Minibinder variants against a DinB family protein

The target is a DinB family protein from Bacteroidota.

Target sequence: MSTEAQVLAHTMEKTREYTRMYLDKLVDQDPHRRFVCEGKELNTVYWLVAHIASTQNGLLLMATDGPFEKFSWAKHFGRSSAGLPPEQCPPFAEVLGTFHRIHDKAIAHIASLSGSALTGPNRTGIAIIGTTVRDVIVHAIRHEGLHTGHLSWLCKLYGIKTM

Starting binder, the first reference: GEDEDFSEEELTRAGMIAFDILLEILEDDDNEDGEITREAVLKQLKKKKLSLSQMELVVAPLERYHAYKGKELFISEEEQEALVQ

Predicted structure:
Amino acid sequence: MSTEAQVLAHTMEKTREYTRMYLDKLVDQDPHRRFVCEGKELNTVYWLVAHIASTQNGLLLMATDGPFEKFSWAKHFGRSSAGLPPEQCPPFAEVLGTFHRIHDKAIAHIASLSGSALTGPNRTGIAIIGTTVRDVIVHAIRHEGLHTGHLSWLCKLYGIKTM
Amino acid sequence: GEDEDFSEEELTRAGMIAFDILLEILEDDDNEDGEITREAVLKQLKKKKLSLSQMELVVAPLERYHAYKGKELFISEEEQEALVQ
Repeated sequence: MSTEAQVLAHTMEKTREYTRMYLDKLVDQDPHRRFVCEGKELNTVYWLVAHIASTQNGLLLMATDGPFEKFSWAKHFGRSSAGLPPEQCPPFAEVLGTFHRIHDKAIAHIASLSGSALTGPNRTGIAIIGTTVRDVIVHAIRHEGLHTGHLSWLCKLYGIKTM
Repeated sequence: GEDEDFSEEELTRAGMIAFDILLEILEDDDNEDGEITREAVLKQLKKKKLSLSQMELVVAPLERYHAYKGKELFISEEEQEALVQ
């Protein structure tokens, strides 16, 4: 019988499967390529991968007393950030490695949480997320799903058939 | 005005700014021990160039986060006003 924490971790895992599917389709593309839609610049593949990793490090690890990890580029890819110019970015392989490692750590950490930990207070201060640690975790899952949707549209802009 | 409530949008924005401040301090290359000092918090608050009303809304979750970690952070009204200029 699965615990609530195990179901949340499983949902994280299933969400990442879709993200990986789209990233695999983009493996041969320039992750820094920037598309313009109706005069507005879209976030790049690079930015989205770095942003998801940085966001999960904060929401799924720091905010839940998990094993938060410091990495040198994280501060440049937060919410509403401009990122870094491509020539100042770490190699994409490094960012992808961190992206996967943070998620693996988060799955293990979240799966280990007690029911009392899940009902603990939302420590982020971000009210719209909700009142509990559970709400923070649910939000982080939806946050990746949102950006996976962005990746799917980027695949189309690269001219890659997604289905 | 009297009985004015901050909107959900204003509260959420402030919480996001507060959380960003914590992350930026923790992710700073010069922050070797991972401590969130009062001085680092004040520096980040000034950098954000907040209005006075935003400052009040951002300070509250920062102080609450420190309380959750068993630490005290207090930023007086006078300090908040000074940071806004």

All structures and effects on binding described here are computed predictions, not measurements.

1. E27Q. Binder Glu27, in helix 1, rests against target Ala74. When introduced into this binder, E27Q improves predicted binding. Gln27 keeps that contact, adds packing with target Phe68 and Lys70, and hydrogen-bonds to the backbone of target Glu69 and Phe71. An amide can donate hydrogen bonds where a carboxylate only accepts them, which probably suits this target loop. This variant becomes the reference.

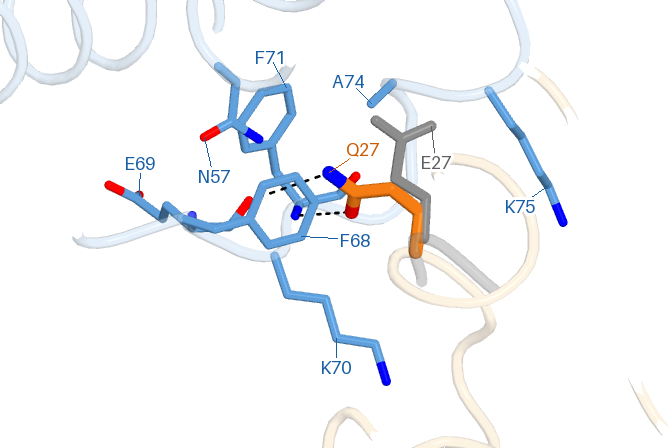
E27Q, with the old side chain gray, the new one orange and target residues blue, including Phe68, Glu69, Lys70, Phe71 and Ala74. Dashes in these pictures mark polar contacts in a single prediction; a bond that most other predictions lack is treated as absent in the text.

2. E32D. Binder Glu32 lies in a loop and only grazes target Lys70. When E32D is applied, modelled binding stays about the same. The shorter Asp32 has no lasting target contact, which suggests that the original one contributes little. The reference stands.

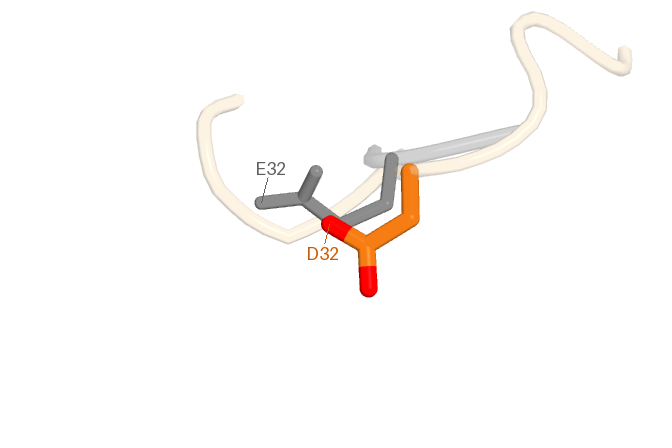
E32D, with no target residue near enough to be drawn.

3. F19L/Q27T. In binder helix 1, Phe19 lies against target Gly58, Leu59, Met62, Ala63, Thr124 and Ile126, while Gln27 engages the target loop from Phe68 to Phe71, plus Ala74. Against the reference, F19L/Q27T is predicted to give a far poorer binder. No reliable bound pose emerges, so new contacts cannot be read. The smaller side chains may lose both packing and hydrogen bonds, but this variant cannot separate their effects. Neither change is kept.

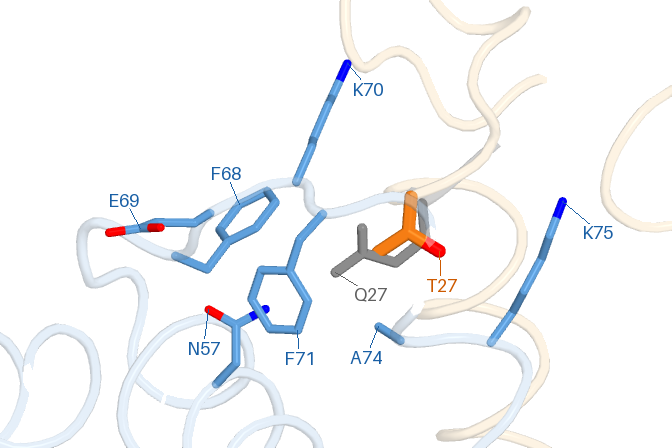
Q27T among target residues including Phe68, Glu69, Lys70, Phe71 and Ala74.

4. P61I. Binder Pro61, in helix 3, makes glancing contact with target Gly125. The prediction for P61I reads: probably a neutral change. Ile61 settles against Gly125, but a glycine offers little surface to bury, which may limit any gain. The reference keeps proline.

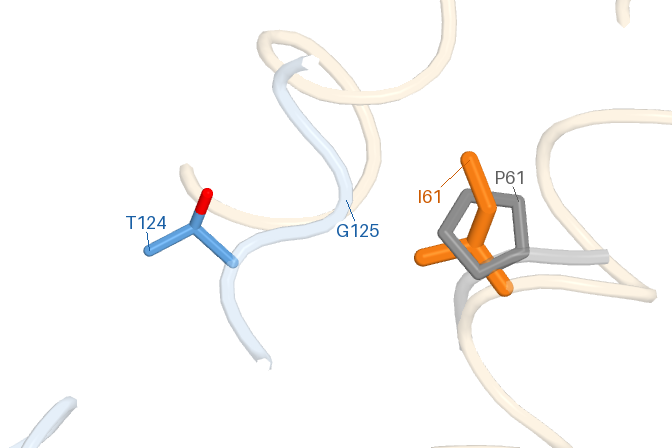
P61I beside target Thr124 and Gly125.

5. L26E. Binder Leu26, in helix 1, covers target Met62 and Phe68. Introducing L26E impairs predicted binding. Glu26 still meets both and adds a salt bridge and a backbone hydrogen bond to target Lys70. Binder Gln27 gains hydrogen bonds to target Ser54, Asn57 and Phe71 but loses its bond to Glu69, and both it and binder Leu23 come away from Phe68. Placing a charge on this hydrophobic patch probably costs more than the polar contacts return. The change is dropped.

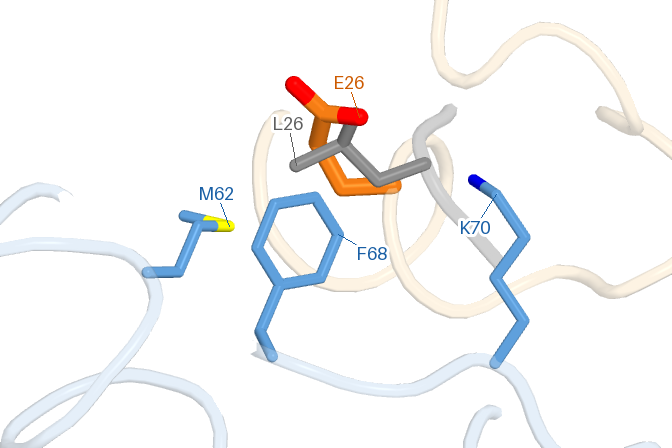
L26E with target Met62, Phe68 and Lys70.

6. F19V. Binder Phe19 spans the target's helical Gly58, Leu59, Met62 and Ala63 and its loop residues Thr124 and Ile126. When F19V is applied, binding is expected to weaken sharply. The binder can no longer be placed on the target with confidence. Valine is probably too small to fill the ring's space, and loss of that ring could also account for variant 3. Phe19 stays.

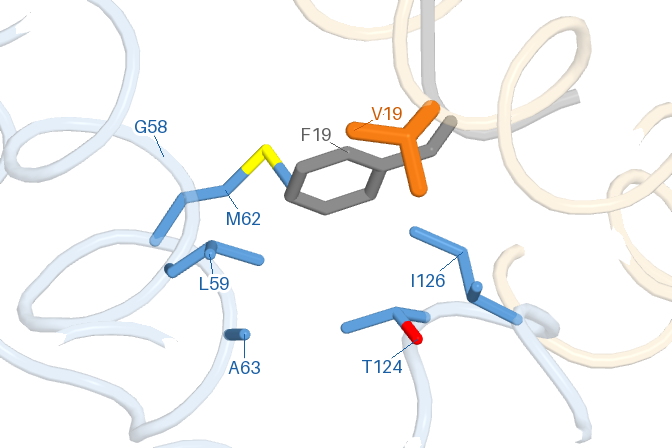
F19V amid target Gly58, Leu59, Met62, Ala63, Thr124 and Ile126.

7. L26I/D28S. Binder Leu26 sits on target Met62 and Phe68, and binder Asp28, in the following loop, hydrogen-bonds through its backbone to target Lys70. Against the reference, the pair is predicted to leave a poorer binder. Ile26 and Ser28 keep the same partners, so the contacts do not explain the loss, and neither change can be singled out. Both are discarded.

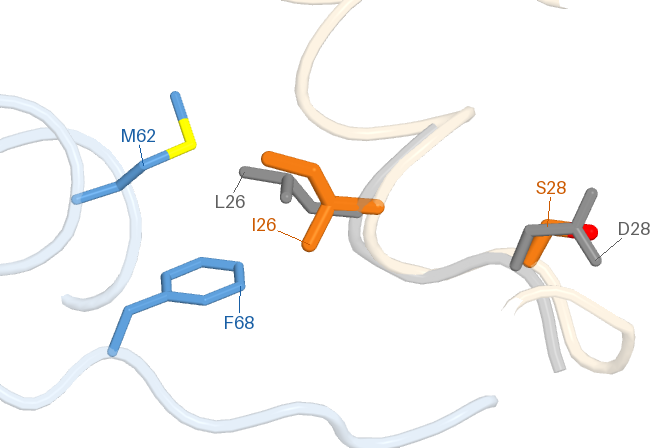
L26I/D28S with target Met62 and Phe68.

8. L11R. Binder Leu11, in helix 1, just brushes target Gly125. The computed verdict on L11R: probably neutral. Arg11 finds no steady partner on the target, so the position seems peripheral. The reference is unchanged.

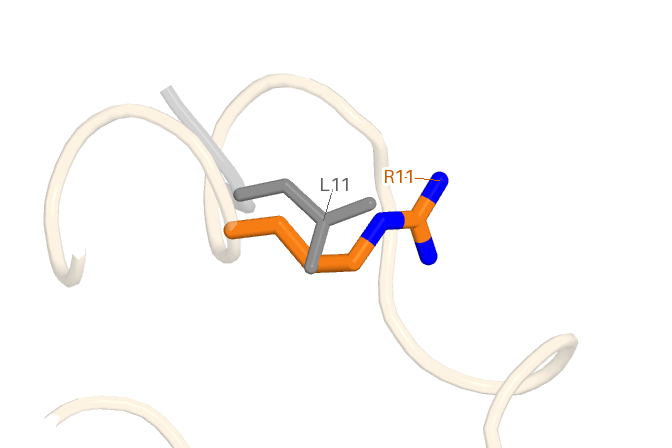
L11R, with no target residue within drawing range.

9. L11Y. The change again falls on binder Leu11 and its faint contact with target Gly125. In this binder, L11Y has no appreciable effect on predicted binding. Tyr11 makes no persistent target contact, suggesting that a ring has as little to engage here as a charge does. Leucine stays.

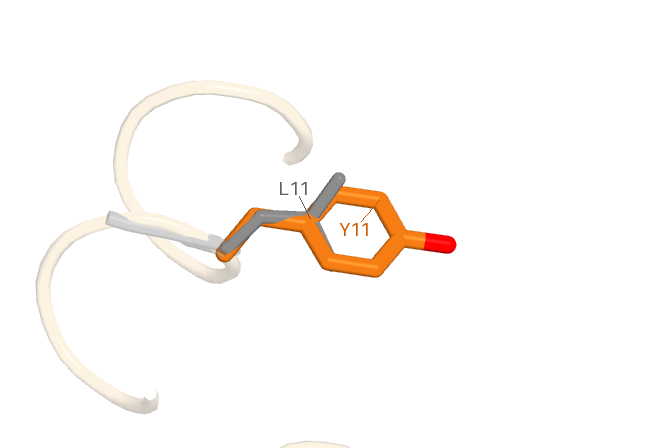
L11Y, with no target residue close enough to show.

10. D29Y. Binder Asp29, a loop residue, skims target Lys70 and Ser72. With D29Y applied, binding is expected to remain much as it is. Tyr29 lies along target Lys70, Phe71 and Ser72 and hydrogen-bonds to the Ser72 backbone. Elsewhere, binder Tyr68 trades target Asp65 for Pro121, while binder Tyr65 meets target Arg123 and binder Lys69 comes near that residue's like charge. Gains and losses may cancel. The change is not carried forward.

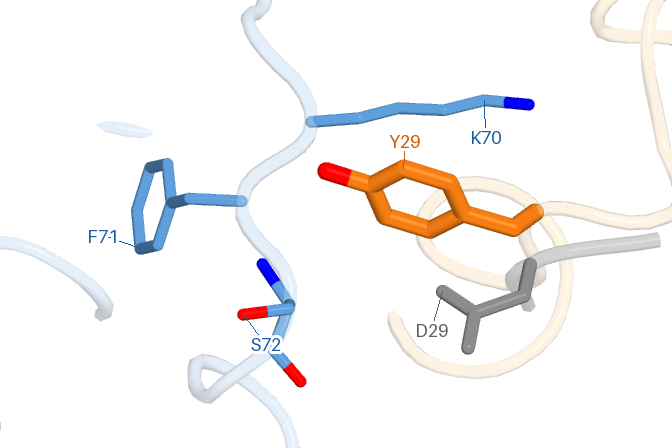
D29Y alongside target Lys70, Phe71 and Ser72.

11. M16Q. Binder Met16, in helix 1, leans on target Arg79 and Ile126. Against the reference, M16Q is predicted to leave binding essentially unchanged. Gln16 retains this packing and adds hydrogen bonds to Arg79. However, binder Arg13 now sits near the positive charge of Arg79, and binder Tyr68 again leaves target Asp65 for Pro121. Glutamine's similar length probably preserves the fit, while repulsion may offset the new bonds. Met16 is retained.

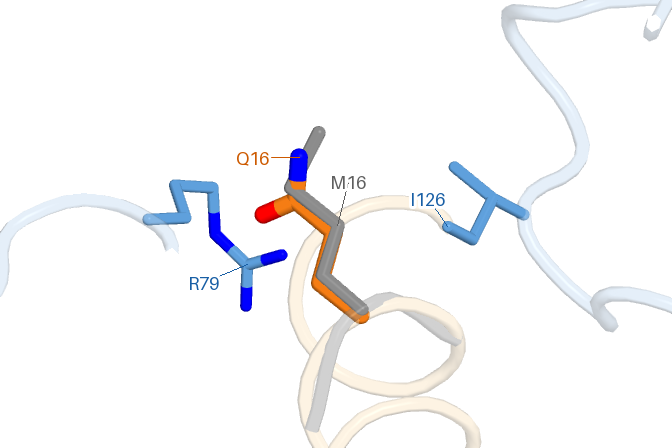
M16Q with target Arg79 and Ile126.

12. Y65N. Binder Tyr65, in helix 3, presses on target Met62. The prediction for Y65N: probably a worse binder. Asn65 contacts target Arg123 instead, and binder Tyr68 loses its hydrogen bond and packing with target Asp65. Variants 10 and 11 tolerate that same loss, so removing the ring from Met62 is the likelier cause. The reference keeps tyrosine.

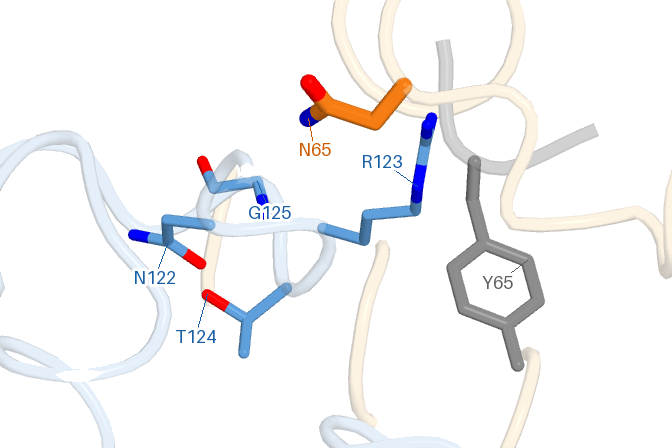
Y65N, with the old binder laid onto the new pose, near target Asn122, Arg123, Thr124 and Gly125.

13. L26Y/D29W. Binder Leu26 contacts target Met62 and Phe68, and binder Asp29 lightly touches target Lys70 and Ser72. Introduced together, these changes impair modelled binding. Tyr26 keeps leucine's partners, and Trp29 rests on Lys70. The contacts give no clear explanation. Extra bulk may fit poorly at position 26, but either change could be responsible. Neither is kept.

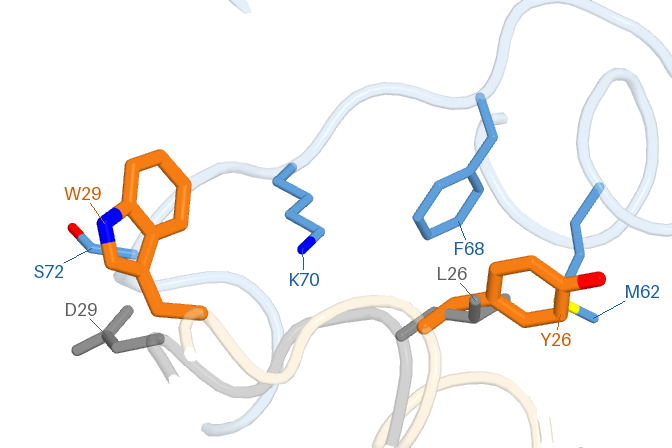
L26Y/D29W with target Met62, Phe68, Lys70 and Ser72.

14. D29E. Binder Asp29 has only marginal contact with target Lys70 and Ser72. When D29E is applied, predicted binding holds about level. Glu29 has the same charge and the same tenuous contacts, so its extra length apparently adds nothing. The reference stands.

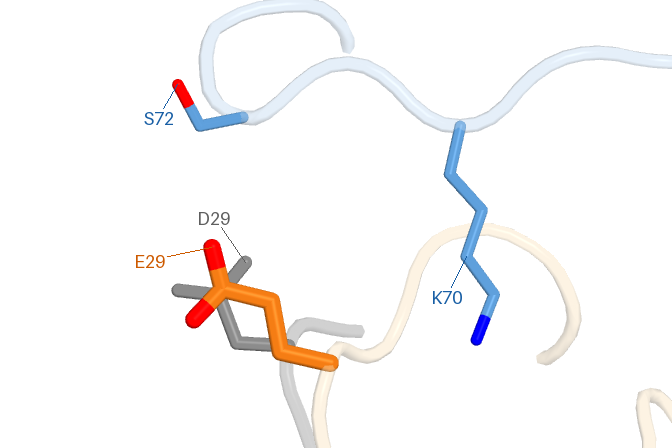
D29E near target Lys70 and Ser72.

15. E8L/E32D. Binder Glu8, in helix 1, scarcely reaches target Ile128, and binder Glu32 grazes target Lys70. Against the reference, E8L/E32D is predicted to make a better binder. Leu8 packs against target Ala127 and Ile128, while Asp32 only brushes Lys70. Since E32D alone is neutral in variant 2, the gain probably comes from leucine replacing a charge beside nonpolar target side chains. Both changes enter the reference.

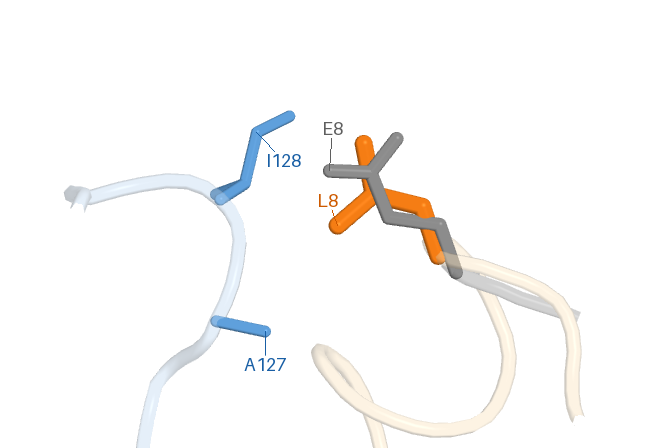
E8L beside target Ala127 and Ile128.

16. E2K/L11R. Binder Glu2, in the N-terminal loop, has no stable target contact, and binder Leu11 skims target Gly125 and Ala127. The computed verdict on E2K/L11R: probably neutral. Lys2 remains unengaged and Arg11 skims the same residues, so both charges likely lie too far out to matter. Neither change is adopted.

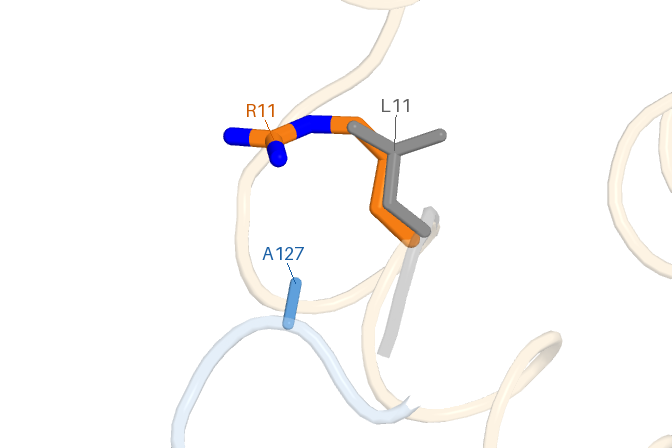
L11R near target Ala127.

The best design overall is variant 15, which carries E8L/E27Q/E32D. It is predicted to bind better than the starting design, and its interface is modelled with confidence.

Final sequence: GEDEDFSLEELTRAGMIAFDILLEILQDDDNDDGEITREAVLKQLKKKKLSLSQMELVVAPLERYHAYKGKELFISEEEQEALVQ

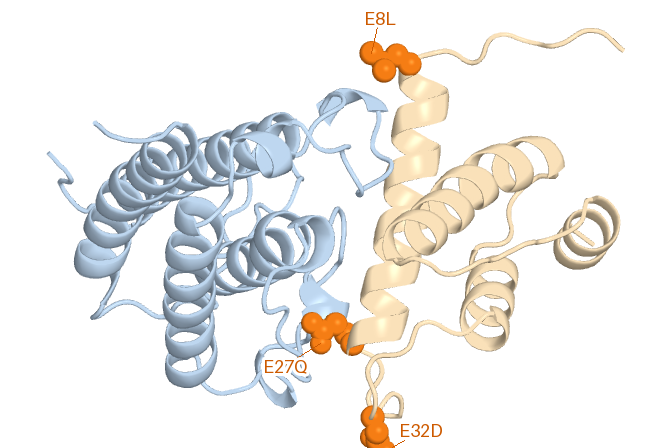
The whole final complex, with the target pale blue, the binder pale orange and side chains that differ from the start as orange spheres.

The predictions favor a binder whose helix 1 presents a hydrophobic face with polar groups alongside. At its center is the large aromatic Phe19, between the target helix bearing Met62 and the loop bearing Ile126. Binder Leu23 and Leu26 cover target Met62 and Phe68, Tyr65 reaches Met62 from helix 3, and nonpolar Leu8 extends the face to target Ala127 and Ile128. At binder position 27, an amide that bonds to the target backbone is preferred to an acid, while position 16 accepts methionine or glutamine.

The final model also pairs binder Asp20 with target Arg79, binder Lys69 with target Asp65, and binder Thr12 with the backbone of target Ile128, although no variant tests these. The changes tried at binder positions 2, 11, 32 and 61, and the single changes at 29, appear to matter little. The predictions argue against shrinking Phe19, putting a small polar residue in place of Tyr65, or placing an acid at 26. Isoleucine and tyrosine at 26 are also suspect, though tried only alongside other changes. Extra polar contacts are not favored when they come at the expense of hydrophobic packing.